Scientist: The target is the bacterial ribonuclease VapC: MNKRILVDTSIWVEYFNRPESEYAQRLAEFLEMEAVCVTGIILAELLQGAKTDAEFELLRKNLKVLPLLKESEKTWEKVGKLSFELQRKGTVIPLTDCLIAVLAQENNCQVFTLHNHFTHVPQLEII

The starting binder is a nanobody, numbered sequentially along its chain: QVQLQESGGGLVQPGGSLRLSCAASGTDVSLFQMGWYRQAPGKERELVASIVLGSNTYYAESVEGRFTISRDNVKNTLYLQMNSLKPEDTAMYYCRDSFRGSWGQGTQVTVSS

In silico complex, binder last:
Amino acid sequence: MNKRILVDTSIWVEYFNRPESEYAQRLAEFLEMEAVCVTGIILAELLQGAKTDAEFELLRKNLKVLPLLKESEKTWEKVGKLSFELQRKGTVIPLTDCLIAVLAQENNCQVFTLHNHFTHVPQLEII
Amino acid sequence: QVQLQESGGGLVQPGGSLRLSCAASGTDVSLFQMGWYRQAPGKERELVASIVLGSNTYYAESVEGRFTISRDNVKNTLYLQMNSLKPEDTAMYYCRDSFRGSWGQGTQVTVSS
Repeated sequence: MNKRILVDTSIWVEYFNRPESEYAQRLAEFLEMEAVCVTGIILAELLQGAKTDAEFELLRKNLKVLPLLKESEKTWEKVGKLSFELQRKGTVIPLTDCLIAVLAQENNCQVFTLHNHFTHVPQLEII
Repeated sequence: QVQLQESGGGLVQPGGSLRLSCAASGTDVSLFQMGWYRQAPGKERELVASIVLGSNTYYAESVEGRFTISRDNVKNTLYLQMNSLKPEDTAMYYCRDSFRGSWGQGTQVTVSS
């Protein structure tokens, strides 16, 4: 069974700004395989970075065609637990990255990212 | 279901210009990355130009300043304006929709005296 790939904001920025890069080419391959999903926080982060109304609408249109992974009340409890447990081990990562990690875990996704933060999360496949 | 139909290729003298078109159906040219690739005899297919969003473009170094990629979202068509053509631009040119992974059939561009 092919796993879905949750692509974080760092990779999306590469895709849009440097489409020739290795990271952008890999994302293009994953899109072709229909493997890519998004989260609400990633959508919000990308939209807030738009420079014009026209760019905002195109970005919205592009991301709308991808499956969106949804949070539940249990998601938020797991986010809090993950952040708490990492801090006790001496690791502090942004709460938004904890949310991305938990959503990936809940949906059995691989995470495609430029950030090393995710390597600290147990039982998470980073690609 | 996705169909990409290239046109506008042909024989042209060095220094000349051509405008390639790629009419799309079954997909939307405004979604994600659209690109032009080319393949010369005996060589690998290479990315020539790509566009994402409204105006985020990339050009291979060999064509930068001479080629312009654009798209018309109303006509659902991708364009490549090729100016100052050189013999080394001779190749089969392909339109690609990266989102659906689709290729067109290609249009031949030949630049020779």

Where do they meet?

Colleague: On a largely helical surface. The target's Trp12, Tyr15, Phe16, Leu31, Leu58, Leu59 and Val65 offer hydrophobic contacts, alongside its polar Glu32, Lys61 and Asn62. All structures and binding effects here are computed, not measured.

Scientist: The binder's Gly54, in CDR2, grazes the target's Leu58. Is the Gly54 to Thr variant a poorer predicted binder than the starting sequence?

Colleague: No, a better one, and it becomes the parent sequence. Threonine packs against the target's Ala54, Glu55 and Leu58, probably filling space that glycine leaves empty. The binder's Asn56 also gains a hydrogen bond to the target's Asn17.

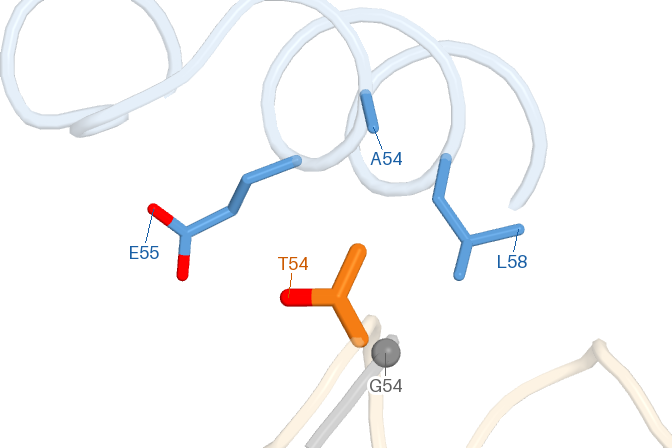
Gly54 to Thr beside the target's Ala54, Glu55 and Leu58, with old side chains gray, new ones orange and target residues blue. These views use one predicted model apiece and draw its polar contacts as dashes; the discussion ignores those that don't recur across predictions.

Scientist: Next door, the binder's Leu53 rests on the target's Phe16, Glu55, Leu58 and Leu59. Would Leu53 to Phe make the binder better?

Colleague: Probably not; it looks worse, so leucine stays. The ring reaches the same residues, but neighboring contacts shift, and the new hydrogen bond to the target's Asn17 disappears. Extra bulk may displace the loop.

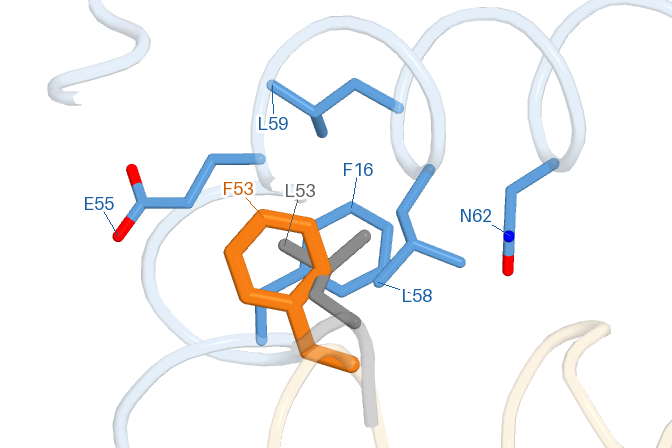
Leu53 to Phe among the target's Phe16, Glu55, Leu58, Leu59 and Asn62.

Scientist: In CDR1, Ser30 hydrogen-bonds to the target's Lys61 and Asn62, and Gln33 to its Tyr15. In CDR3, Arg100 pairs with the target's Glu34. Tell me whether Ser30 to Thr, Gln33 to Arg and Arg100 to Lys together leave predicted binding better or worse.

Colleague: Better, and all three carry forward. Thr30 keeps its bonds and adds packing on the target's Leu58. Arg33 reaches the backbone of the target's Tyr15 and Phe16 and lies against its Pro19, while Lys100 has no stable partner. Arginine's added bonds may help, but the swaps come together, so none can take the credit.

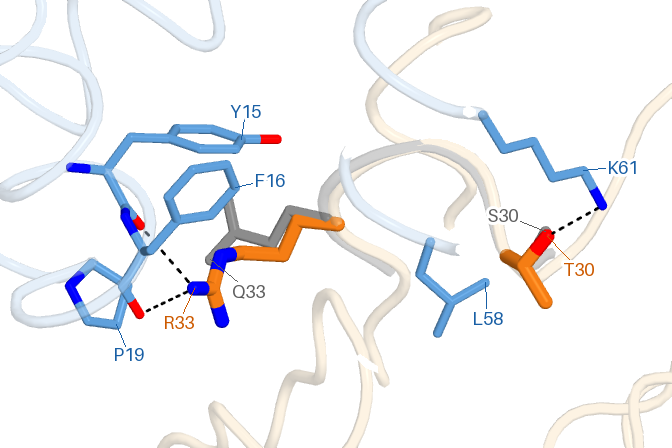
Gln33 to Arg and Ser30 to Thr with the target's Tyr15, Phe16, Pro19, Leu58 and Lys61.

Scientist: The binder's Leu53 now touches the target's Phe16, Leu58 and Leu59. Does Leu53 to Glu leave predicted affinity intact?

Colleague: No, it drops sharply, and the swap is discarded. Glutamate keeps only the contact with Phe16. A charge is probably costly in this hydrophobic patch, especially near the target's acidic Glu55.

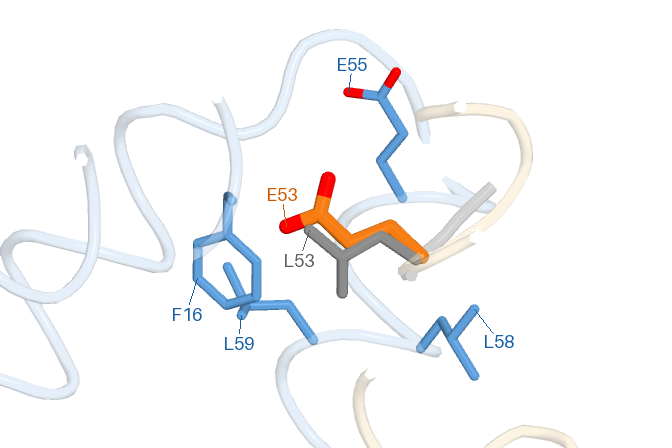
Leu53 to Glu near the target's Phe16, Glu55, Leu58 and Leu59.

Scientist: The binder's Leu31, in CDR1, lies against the target's Lys61, Asn62 and Val65, and Thr54 against its Ala54 and Glu55. Is modeled binding preserved with Leu31 to Val plus Thr54 to Met?

Colleague: No, it's greatly reduced, so neither stays. The binder has no reliable placement, leaving no contacts to interpret. Valine may be too short, methionine too long, or both.

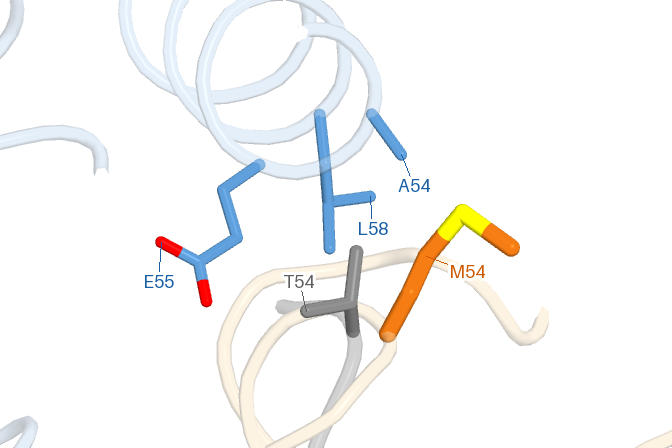
Thr54 to Met beside the target's Ala54, Glu55 and Leu58.

Scientist: The binder's Phe32, in CDR1, nestles among the target's Trp12, Tyr15, Leu31, Asn62, Val65 and Leu66. Arg96, in CDR3, forms a salt bridge with the target's Glu32. Do Phe32 to His and Arg96 to Lys cost us any predicted binding?

Colleague: Yes, a great deal, and the pair is set aside. No convincing complex emerges. Polar histidine may suit that hydrophobic pocket poorly, though this variant cannot separate the swaps.

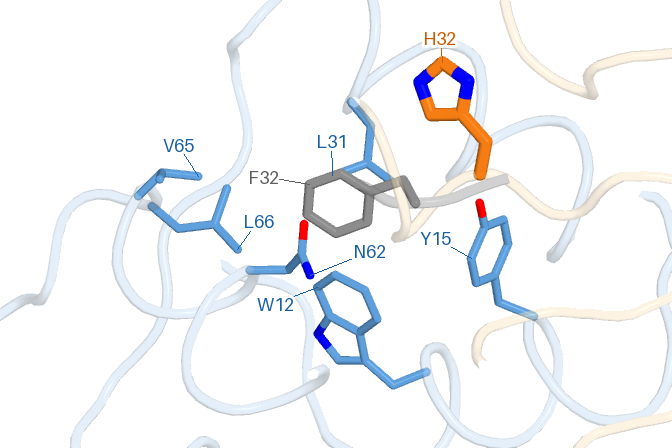
Phe32 to His among the target's Trp12, Tyr15, Leu31, Asn62, Val65 and Leu66.

Scientist: Back to the binder's Leu31, against the target's Lys61, Asn62 and Val65. Is Leu31 to Ile a poorer predicted binder than the parent sequence?

Colleague: No, an equivalent one, and leucine remains. Isoleucine meets the same residues, suggesting that either branching pattern works at this size.

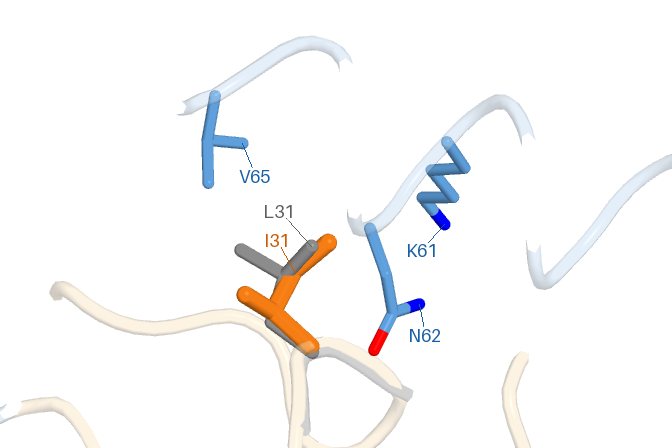
Leu31 to Ile beside the target's Lys61, Asn62 and Val65.

Scientist: Take the binder's Leu31 and Phe32 in those same places, plus Ser98 in CDR3, which brushes the target's Ala28 and Glu32. Would Leu31 to Phe, Phe32 to Leu and Ser98 to Ile improve things?

Colleague: Probably not; the variant looks far worse and is dropped. Its placement is uncertain. Leucine may underfill the pocket, or either enlarged side chain may crowd the interface.

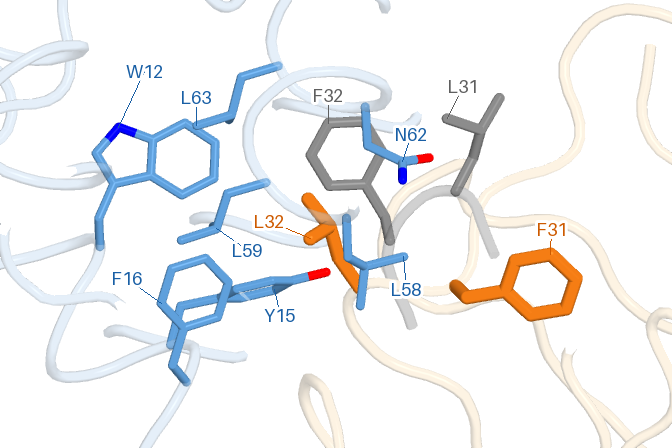
Phe32 to Leu and Leu31 to Phe with the target's Trp12, Tyr15, Phe16, Leu58, Leu59, Asn62 and Leu63.

Scientist: The binder's Phe32 and Leu53 occupy their hydrophobic sites, and Tyr58, in CDR2, covers the target's Pro19 and Glu20. Tell me how predicted binding fares with Phe32 to Ile, Leu53 to Ser and Tyr58 to Asn.

Colleague: Much worse, with no dependable binding arrangement, so none is kept. All three side chains shrink, which plausibly removes too much packing surface.

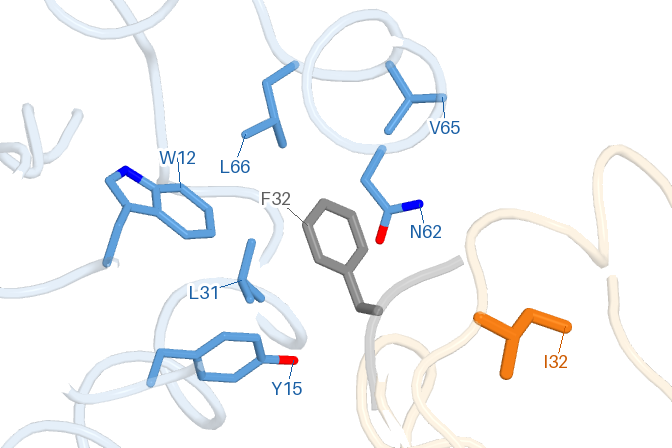
Phe32 to Ile, overlaid on the earlier design's pose, with the target's Trp12, Tyr15, Leu31, Val65 and Leu66.

Scientist: Again, the binder's Leu53 sits on the target's Phe16, Leu58 and Leu59. Does Leu53 to Tyr leave modeled affinity intact?

Colleague: No, it falls steeply, and leucine stays. Tyrosine keeps those contacts and adds the target's Glu55, while Lys100 finds its Glu34. But the binder's Arg33 loses a hydrogen bond to the target's Tyr15 backbone, and both Arg33 and Tyr58 leave its Pro19. As with phenylalanine, a ring here seems to unsettle other contacts.

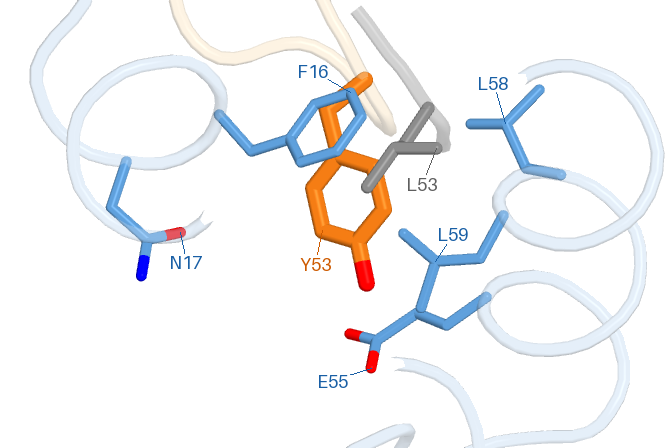
Leu53 to Tyr near the target's Phe16, Asn17, Glu55, Leu58 and Leu59.

Scientist: The binder's Arg96 pairs with the target's Glu32, and Ser98 skims its Ala28 and Glu32. Is predicted binding preserved with Arg96 to Lys and Ser98 to Gly?

Colleague: Preserved and improved, making this the parent sequence. Lys96 keeps the salt bridge, and Gly98 just grazes the target's Tyr15. The binder's Arg33 now packs on that tyrosine, and Lys100 forms a salt bridge with the target's Glu34. Glycine may let CDR3 settle, though neither swap is isolated. Since Lys96 is tolerated here, histidine is the likelier cause of the earlier loss.

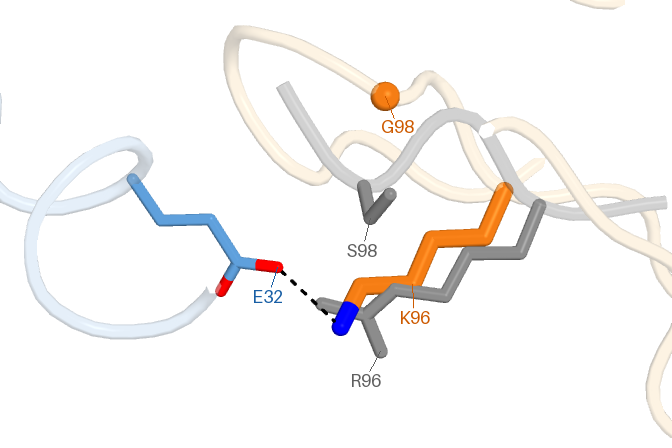
Arg96 to Lys and Ser98 to Gly with the target's Glu32.

Scientist: The binder's Lys100 now both packs and pairs with the target's Glu34. Does Lys100 to Leu cost any predicted binding?

Colleague: No, binding holds, though lysine is retained. Leucine keeps the packing without the charge, so that salt bridge probably contributes little.

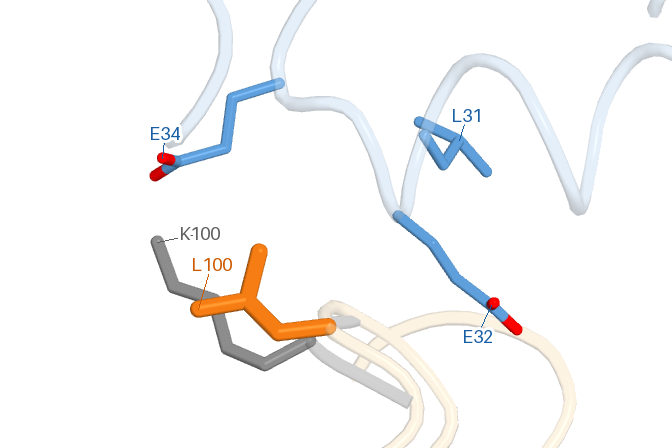
Lys100 to Leu near the target's Leu31, Glu32 and Glu34.

Scientist: The binder's Arg33 engages the target's Tyr15, Phe16 and Pro19, and Leu53 its Phe16, Leu58 and Leu59. Is Arg33 to Tyr with Leu53 to Ile a poorer predicted binder?

Colleague: Yes, far poorer, and both are discarded. Tyr33 only packs on the target's Tyr15, losing arginine's hydrogen bonds. Ile53 keeps leucine's partners and adds the target's Asn62, while nearby contacts rearrange. The lost bonds are a plausible cause, but isoleucine's shape could also matter.

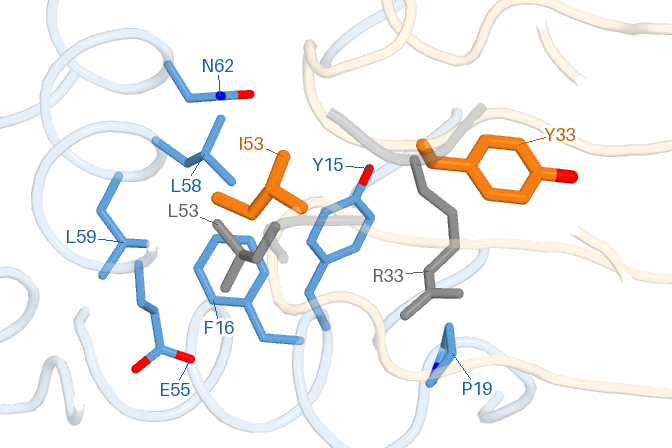
Leu53 to Ile and Arg33 to Tyr with the target's Tyr15, Phe16, Pro19, Leu58, Leu59 and Asn62.

Scientist: The binder's Thr30 touches the target's Leu58 and hydrogen-bonds to its Lys61 and, through the backbone, its Asn62. Would Thr30 to Lys make the binder better?

Colleague: Probably not; it looks much worse, with no trustworthy docking, so threonine stays. A long, positive side chain would likely crowd and repel the target's Lys61.

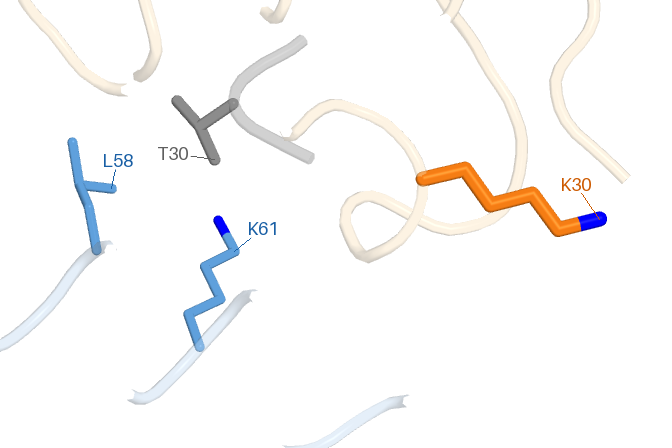
Thr30 to Lys, overlaid on the earlier design's pose, beside the target's Leu58 and Lys61.

Scientist: With those same contacts in play, tell me whether Thr30 to Ser leaves predicted binding better or worse.

Colleague: Neither; it looks about equal, and we keep threonine. Serine gives up the target's Leu58 but preserves both hydrogen bonds, so the hydroxyl seems to matter more than the methyl. That also hints that the earlier triple swap gained mainly elsewhere.

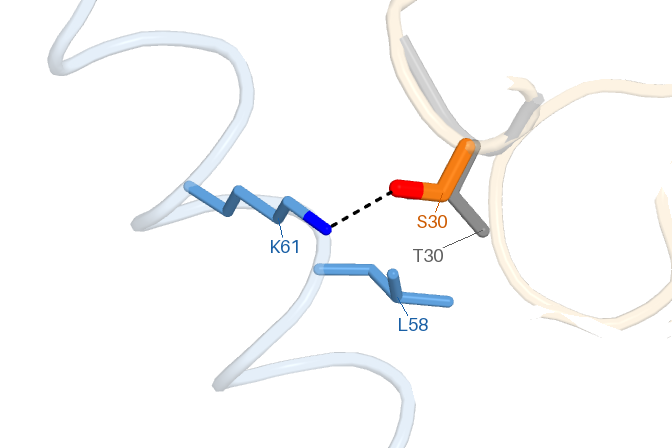
Thr30 to Ser beside the target's Leu58 and Lys61.

Scientist: The binder's Asn56, in CDR2, hydrogen-bonds to the target's Asn17 and Phe16 backbone. Does Asn56 to Tyr leave predicted affinity intact?

Colleague: Yes, intact, and the parent sequence stands. Tyrosine packs on the target's Phe16 and hydrogen-bonds to its Glu55, apparently an even trade.

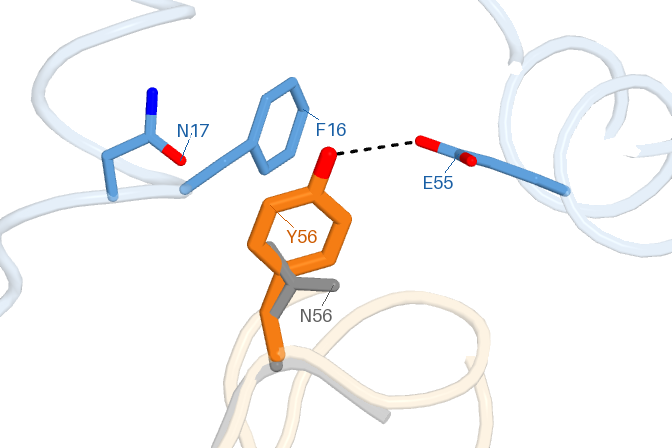
Asn56 to Tyr near the target's Phe16, Asn17 and Glu55.

Scientist: Along CDR2, Leu53 has its hydrophobic patch, Asn56 its hydrogen bonds, and Tyr58 rests on the target's Pro19. Is modeled binding preserved with Leu53 to Asn, Asn56 to Asp and Tyr58 to Asp?

Colleague: No, it's severely reduced, and none carries forward. The model finds no credible fit. The variant sheds hydrophobic surface and adds negative charges near the target's Glu20 and Glu55; either could be responsible.

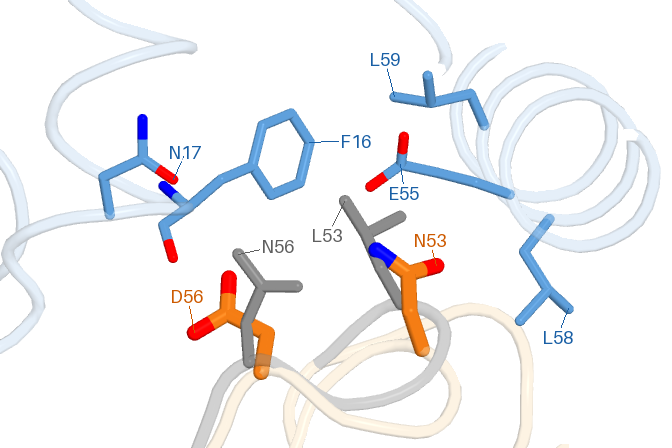
Leu53 to Asn and Asn56 to Asp, overlaid on the earlier design's pose, with the target's Phe16, Asn17, Glu55, Leu58 and Leu59.

Scientist: Return to the binder's Lys100, paired with the target's Glu34. Does Lys100 to His cost anything in predicted binding?

Colleague: No, it holds, and lysine stays. Histidine only brushes the target's Glu32 and Glu34, again suggesting that this position matters little.

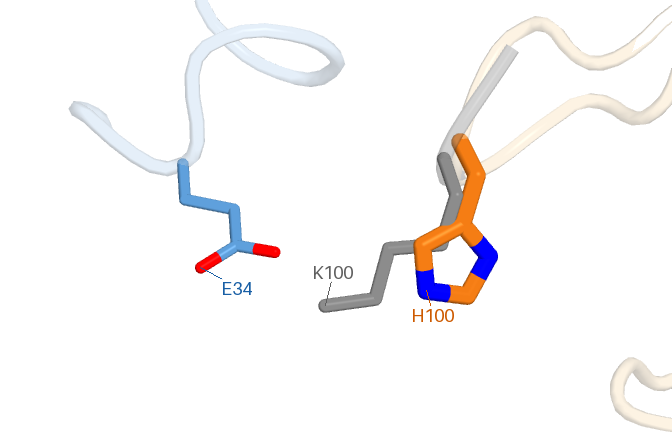
Lys100 to His beside the target's Glu34.

Scientist: Which design comes out best overall?

Colleague: The one with Thr30, Arg33, Thr54, Lys96, Gly98 and Lys100. It has a confidently modeled interface and is predicted to bind far better than the starting nanobody: QVQLQESGGGLVQPGGSLRLSCAASGTDVTLFRMGWYRQAPGKERELVASIVLTSNTYYAESVEGRFTISRDNVKNTLYLQMNSLKPEDTAMYYCKDGFKGSWGQGTQVTVSS

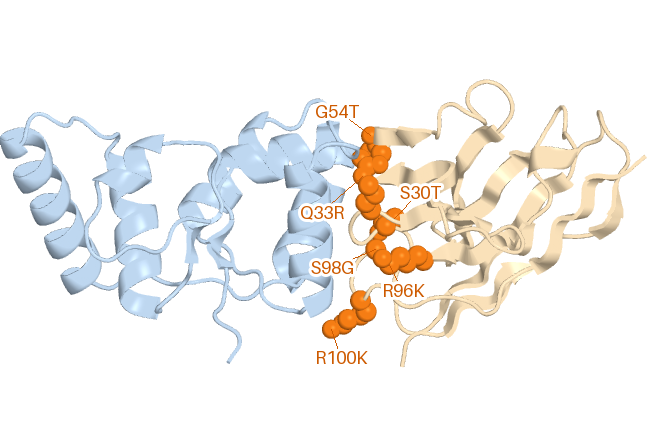
The whole final complex, with the target pale blue, the binder pale orange and side chains that differ from the start as orange spheres.

Scientist: So what does this target want from a binder?

Colleague: The predictions favor a hydrophobic core with polar contacts around it. Keep the binder's Phe32 in the pocket by the target's Trp12 and Tyr15, although its replacements all come with other swaps. Keep Leu53 on the target's Phe16, Leu58 and Leu59, with threonine beside it at binder position 54 and leucine or isoleucine at 31.

Around that core, they favor serine or threonine at binder position 30, near Asp28's salt bridge to the target's Lys61. They also favor arginine at 33 to reach the target's backbone, and a positive residue at 96 facing its Glu32, best seen as lysine with Gly98. Binder position 56 accepts asparagine or tyrosine, and 100 is permissive. Avoid rings or a negative charge at 53, lysine at 30, and shrinking several packing side chains at once.